Substitutions in a nanobody against a RESA N-terminal domain-containing protein

The target is a Plasmodium RESA N-terminal domain-containing protein from Thermoprotei.

Target sequence, possibly a single domain: MSNTGDCLDHYIKAVDEGGSHVDSEPEKTLETLYKVFEEIIKILAYHHNVEDVMSRVEFFGEWSIEDLTNTINQLSEVYGEEIILLWDDILAFYTLNEKDPSKIKEMLDLFKIFLIKISSEICREK

Starting nanobody, numbered sequentially rather than by an antibody scheme: QVQLVESGGGLVQPGGSLRLSCAASGFFPSLRSGGWYRQAPGKQRELVARFGRAGRTLYADSVKGRFTISGDNAKNTVYLQMNSLKPEDTAVYYCNARISQSGGSGRLKLYWGQGTQVTVSS

Here is the predicted structure of the unmutated complex.
């Protein structure tokens, strides 16, 4: 049985599951955050028809870090500059392999709030 | 137009200290985040320290406990205090920053400085 809540539910669930491992496996939690955010960026690129990036990806068959960054920069016109800061922070946490559970948990909470906001905006129209 | 200017590099003996500065110029810049990167010859540029949302700081494992990133919003400057320097810290240090400008919202551009040389040698 399908319902209107399954649009981004598995991403929100993945973030929650990552949070249950933050104390014991912070590196796995950070990998989950990065991978989920990457997928969300792709979903939003499609939803908002970010044509220049999507045309390049269609031609080359893959997403680059530059493609993700360009998408985030354009999405800030819709979601405000905080999406840029959130992306930069998650990249930095992942790149530096942050291990402090309190810092990671704060990031998880912020990202989940963002996911819920996006879900309420893009999923209700499907 | 916003420019980032690094300063404070130079030659220092092992165990010494340096303070790098990265100052933003332009009309009413507001630093939202900043970072310090370094690049040694033949190596990729690597993130050393970052100042992000709500002033949270992050550091590469190789510099934790020795380097401190900080900001001064009144001067729109990001600093990197480098203590207990080692020859392995020898590199060109680059800053970057996300900066809001007055009169406009929605664009939070990333700016890079030109780099400052740090050499740790006897």
């Amino acid at each position: 049985m399908s319902n209107t809540g399954d649009c981004l539910d598995h991403y929100i669930k993945a973030v929650d599951e990552g949070g249950s491992h933050v104390d014991s496996e912070p590196e796995k939690t950070l990998e989950t955050l990065y991978k989920v955010f990457e997928e969300i960026i792709k979903i939003l690129a499609y939803h908002h028809n970010v044509e220049d990036v999507m045309s390049r990806v269609e031609f080359f068959g893959e997403w680059s870090i530059e493609d993700l960054t360009n998408t985030i920069n354009q999405l800030s016109e819709v979601y405000g500059e905080e999406i840029i800061l959130l992306w930069d922070d998650i990249l930095a946490f992942y790149t530096l392999n942050e291990k402090d559970p309190s810092k990671i948990k704060e990031m998880l909470d912020l990202f989940k709030i963002f996911l819920i906001k996006i879900s309420s905006e893009i999923c209700r129209e499907k | 137009q916003v420019q980032l200017v690094e300063s404070g590099g130079g030659l220092v003996q092992p165990g010494g200290s340096l303070r790098l500065s990265c100052a933003a110029s332009g009309f009413f810049p507001s630093l939202r985040s900043g970072g310090w990167y370094r690049q040694a010859p033949g190596k990729q540029r690597e993130l050393v320290a970052r100042f992000g949302r709500a002033g949270r700081t992050l550091y590469a494992d190789s510099v934790k406990g020795r380097f401190t990133i900080s900001g001064d919003n009144a001067k729109n400057t990001v600093y990197l205090q480098m203590n207990s320097l080692k020859p392995e810290d020898t590199a060109v240090y680059y800053c970057n920053a996300r900066i809001s400008q007055s009169g406009g919202s929605g664009r939070l551009k990333l700016y890079w400085g030109q780099g400052t040389q740090v050499t740790v040698s006897s």

Every structure and binding outcome here comes from computation, not experiment.

First, a quick check on S100K, G106H and L108Y together in the binder's CDR3: gain, loss, or wash? Prediction: a large loss. The binder gives up hydrogen bonds from S100 to target E81 and from the G106 backbone to target S76. Y108 hydrogen-bonds to target E81 but abandons leucine's packing against target I84 and L85. Any of these could matter, and the starting design remains the parent.

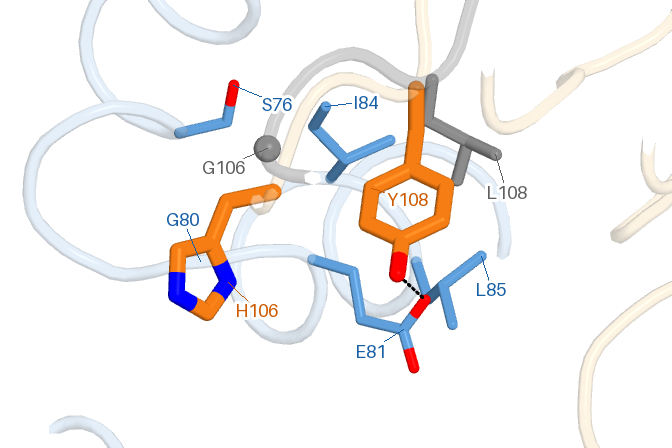
L108Y and G106H near target S76, E81, I84 and L85, with old side chains gray, new ones orange and target residues blue. The close-ups each come from a single predicted structure, whose polar contacts are dashed; the description keeps to bonds found in a majority of the models.

How would you classify L58F, R98F and G106R together: enhancing, neutral, or detrimental? Prediction: detrimental. Binder F58 still rests against target A92 and F93, F98 replaces a salt bridge to target D88 with packing, and R106 loses the backbone bond to target S76. Binder T57 also loses its backbone bond to target K103, and the blame cannot be divided.

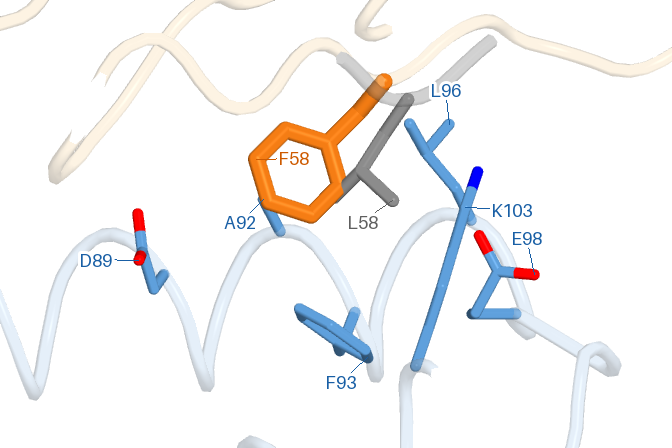
L58F among target D89, A92, F93 and L96.

Is G106F alone an upgrade or a downgrade? Prediction: a downgrade. Phenylalanine only grazes target S76, where glycine makes a backbone hydrogen bond, and binder S100 lets go of target E81. Glycine may allow a loop shape that larger residues disfavor.

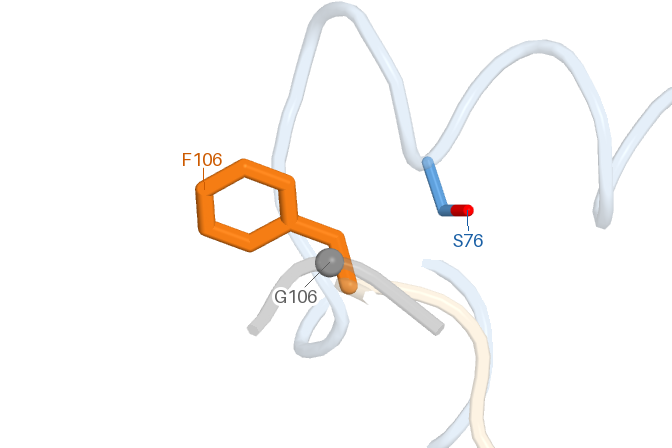
G106F beside target S76.

Does S100Y raise binding? Prediction: it doesn't; it lowers it. Serine's hydrogen bond to target E81 gives way to a glancing contact, while binder R32 loses its hold on target E82 and L85. The ring may be disturbing its neighbors.

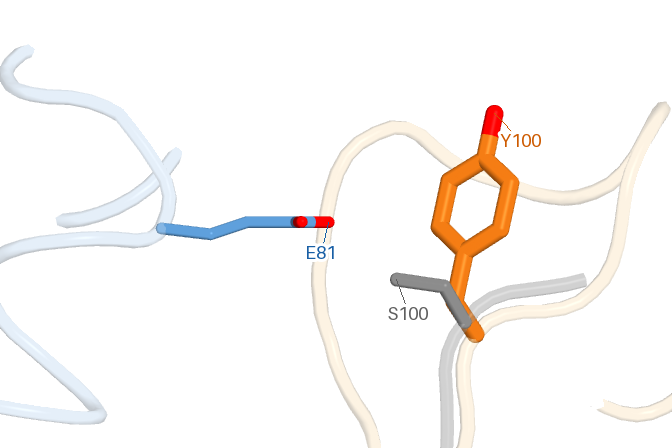
S100Y beside target E81.

What would you expect from R107K? Prediction: roughly unchanged binding. Lysine keeps the positive charge and the salt bridge to target E77. Binder S100 loses its hydrogen bond to target E81 here too, which suggests that bond is dispensable. The parent stays.

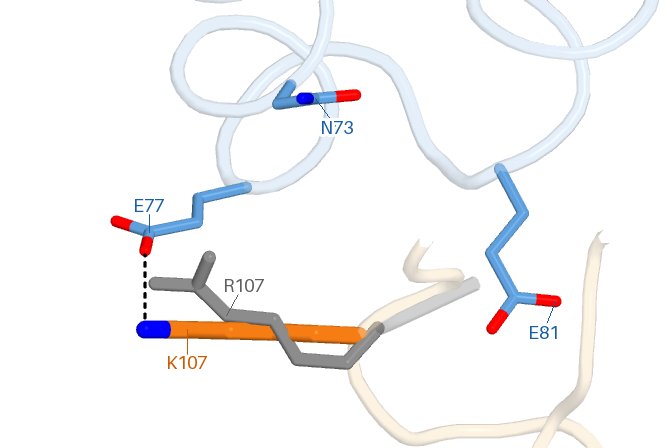
R107K near target N73, E77 and E81.

Take R32N, R50N and L108R together: gain, loss, or wash? Prediction: a loss. The neutral asparagines give up salt bridges from binder position 32 to target E81 and E82, and from position 50 to target D89. R108 pairs with target E81 but leaves target L85. On this acidic surface, the new charge pairs apparently fail to repay what is removed.

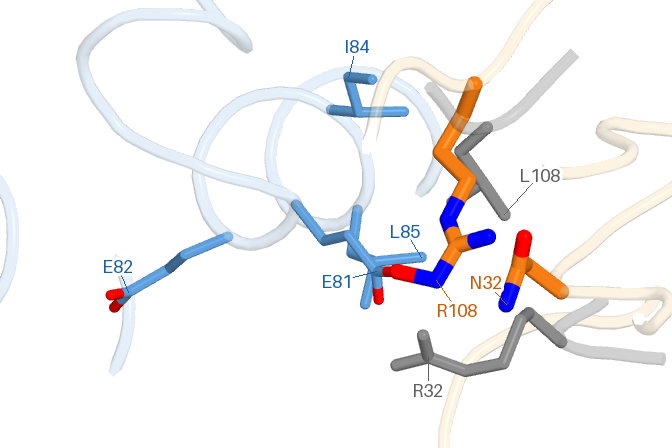
L108R and R32N near target E81, E82, I84 and L85.

Is the combination of R53S, R98F and S100R enhancing, neutral, or detrimental? Prediction: strongly detrimental. In the parent, these positions bond to target E82, D88 and E81, respectively. The variant cannot be placed reliably on the target, so there are no new contacts to explain the result.

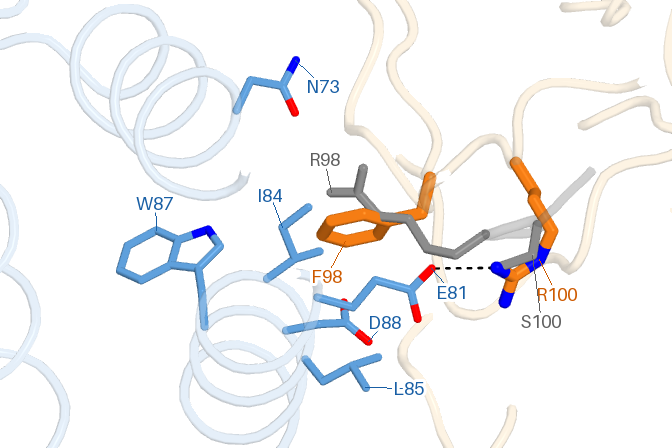
R98F and S100R with target E81, I84, L85 and D88.

Is Y59K, in CDR2, an upgrade or a downgrade? Prediction: a downgrade. Both side chains merely brush target L96, but neighboring binder T57 loses its backbone hydrogen bond to target K103. Tyrosine may help hold this stretch in position.

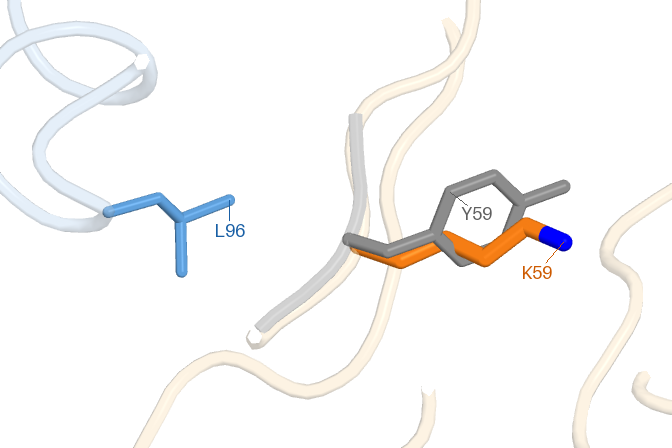
Y59K beside target L96.

Does R98F by itself raise binding? Prediction: it does. Arginine lies against target I84 and forms a salt bridge with target D88, whereas phenylalanine packs against both. Target D88 finds other partners in binder S33 and R50, and binder R56 takes over target D89 from R50. The ring seems to suit this patch while neighbors satisfy the acid, so the earlier losses involving R98F probably depend on the accompanying substitutions. This variant becomes the parent.

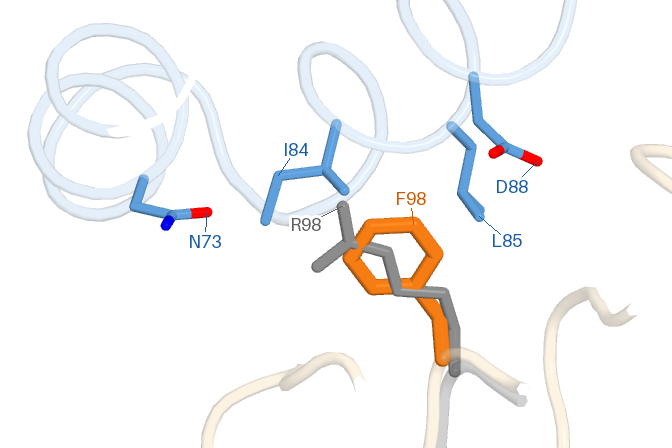
R98F near target I84, L85 and D88.

What would you expect from S100R on this new parent? Prediction: much weaker binding. Serine has no lasting contact here, and arginine gains a salt bridge to target E81, but the whole binder shifts. Its R53 and R56 lose bridges to target E82 and D89, and R56 approaches the like-charged target K103. The rearrangement appears to cost more than the new bridge earns.

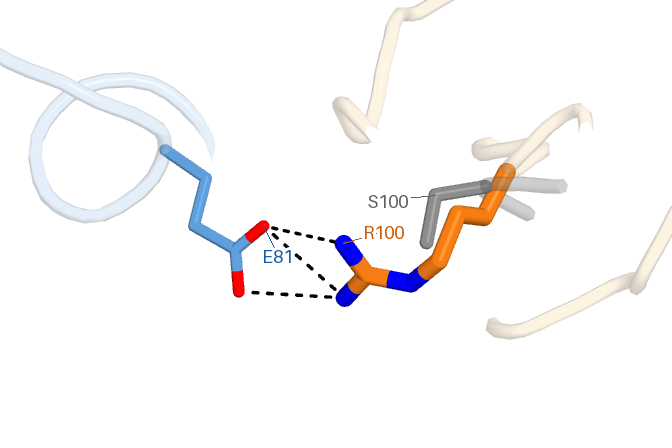
S100R beside target E81.

Now R32K, G52S and F98D: gain, loss, or wash? Prediction: a large loss. S52 adds a hydrogen bond to target D89, but K32 loses arginine's grip on target E81 and L85, and D98 loses the ring's packing against target I84 and D88. Aspartate plausibly fits poorly beside that acid, though its effect is not isolated.

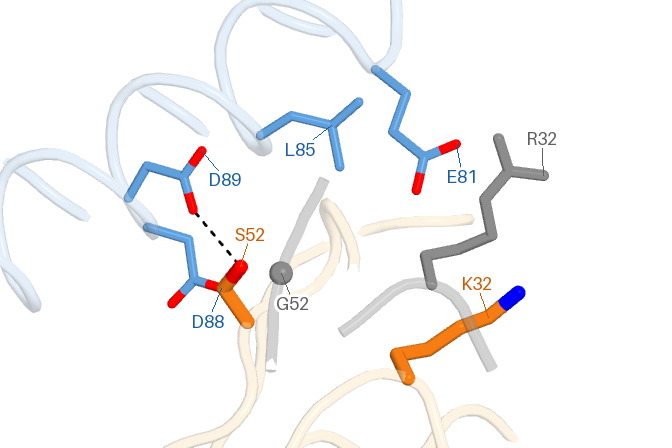
R32K and G52S near target E81, L85, D88 and D89.

How would you classify F28A, R53S and R56I: enhancing, neutral, or detrimental? Prediction: enhancing. Binder position 28 makes no stable contact either way. S53 stays against target L85 without arginine's bridge to target E82. I56 gives up bridges to target D89 and E106 and nestles against target F93, K103 and E106, while binder K64 gains a bridge to target E98. Isoleucine may suit the aromatic ring and the hydrocarbon stems of those charged residues, but the credit belongs to the trio. All three carry forward in the new parent.

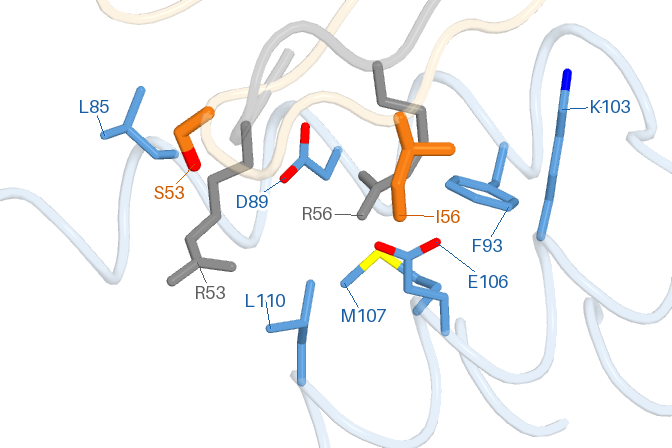
R56I and R53S near target L85, F93, K103 and E106.

Is the variant with R50D, S53T and I56L an upgrade or a downgrade? Prediction: a steep downgrade. D50 replaces a salt bridge to target D88 with a negative charge close to target D88 and D89. T53 adds a hydrogen bond to target D89, and L56 loses contact with target K103. Repulsion is a likely contributor, though untested alone.

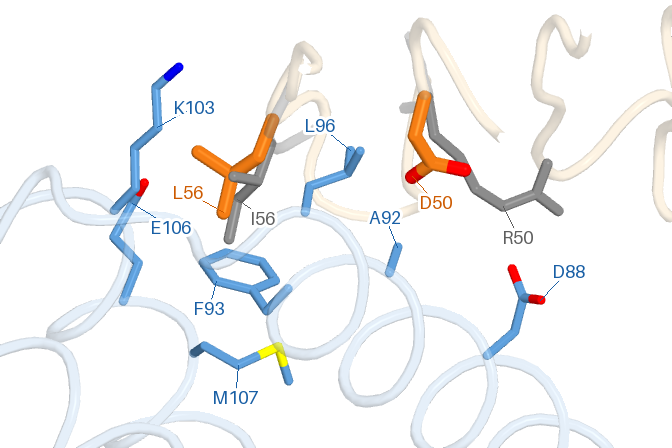
I56L and R50D near target D88, A92, F93 and E106.

Does I56E raise binding? Prediction: it doesn't; it lowers it sharply. Packing against target F93, K103 and E106 disappears, and the new carboxylate sits near that of target E106. Binder K64 also loses its bridge. Lost packing and repulsion probably act together.

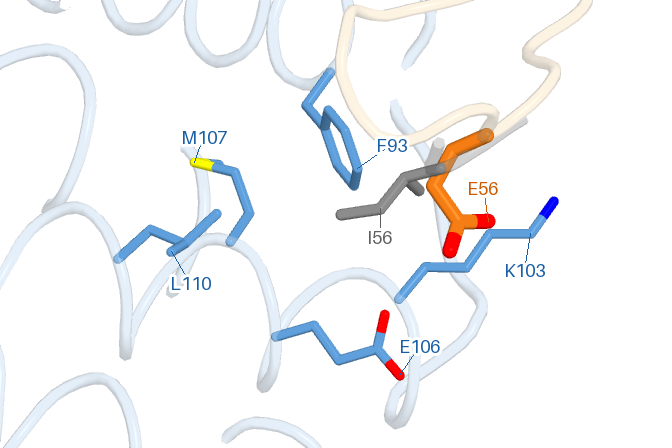
I56E among target F93, K103 and E106.

What would you expect from S30T, R32K and G52L? Prediction: about the same binding. Binder position 30 has no lasting contact before or after. K32 keeps target E81 and L85 but drops E82, while L52 adds packing against target D89 and F93. These changes may cancel or may each matter little, and the parent stays.

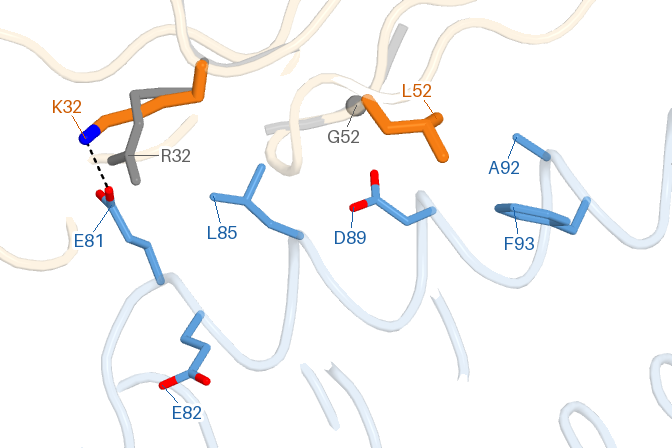
R32K and G52L near target E81, E82, L85, D89 and F93.

Consider S33T, S100R and R107K: gain, loss, or wash? Prediction: a wash. T33 loses serine's hydrogen bond to target D88, while R100 and K107 turn faint contacts into salt bridges with target E81 and E77, respectively. The earlier penalty for S100R thus seems to depend on the surrounding sequence. None is kept.

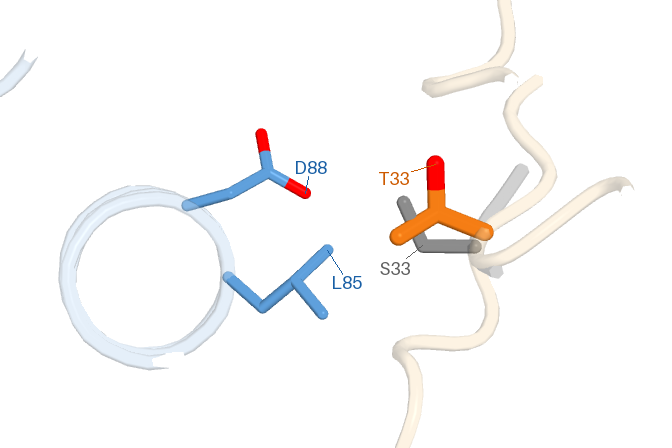
S33T near target L85 and D88.

Is G52L alone enhancing, neutral, or detrimental? Prediction: neutral. Glycine hardly reaches target D89, whereas leucine lies against target D89 and F93, and binder S53 gains hydrogen bonding to that aspartate. The contacts do not explain why this brings no benefit, and the parent is retained.

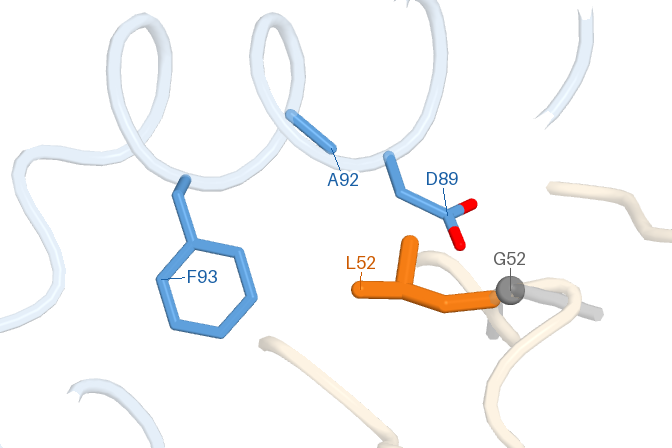
G52L near target D89, A92 and F93.

Is the variant with F98Y, G104A and L108V an upgrade or a downgrade? Prediction: neither; a sideways move. Y98 preserves the ring's packing against target I84, L85 and D88, and binder position 104 remains without a stable contact. The shorter V108 keeps packing against target E81 and I84 but loses target L85 and the backbone bond to E81. Similar side chains apparently preserve enough of the fit.

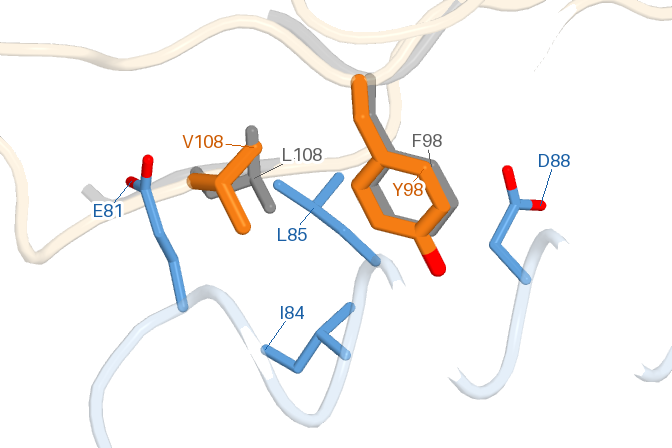
F98Y and L108V near target E81, I84, L85 and D88.

The best design overall carries F28A, R53S, R56I and R98F, and is predicted to bind far better than the start.

Final sequence: QVQLVESGGGLVQPGGSLRLSCAASGFAPSLRSGGWYRQAPGKQRELVARFGSAGITLYADSVKGRFTISGDNAKNTVYLQMNSLKPEDTAVYYCNAFISQSGGSGRLKLYWGQGTQVTVSS

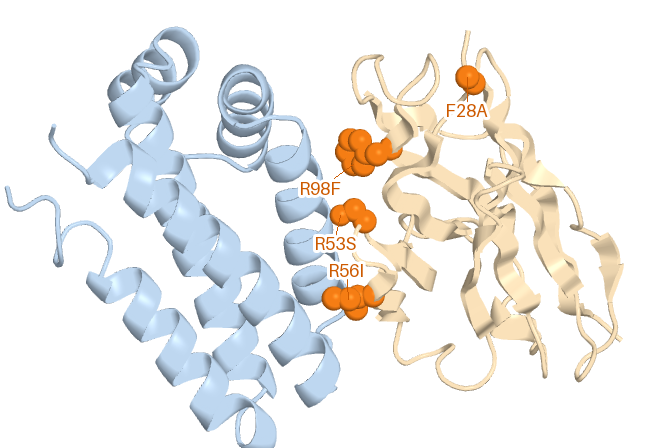
The final complex, with the target pale blue, the binder pale orange and the side chains that differ from the start as orange spheres.

So what does this target want? The predictions favor nonpolar packing along its helices, with positive or polar partners for the nearby acids. They favor an aromatic ring at binder position 98 over target I84, L85 and D88, and an aliphatic residue at 108 beside it. Binder I56 and L58 cover target F93, and framework L47 meets target A92 and L96. Binder R32 pairs with target E81 and E82, R50 with target D88, and K64 with target E98, while the backbone of binder T57 holds target K103.

The predictions also favor keeping binder G106 and Y59, and a small serine at 100 is the safer choice. They disfavor an acid at binder position 56 and, on the evidence of combined substitutions only, acids at 50 and 98 or removal of the charges at 32 and 50. An added salt bridge or extra packing does not by itself promise better predicted binding.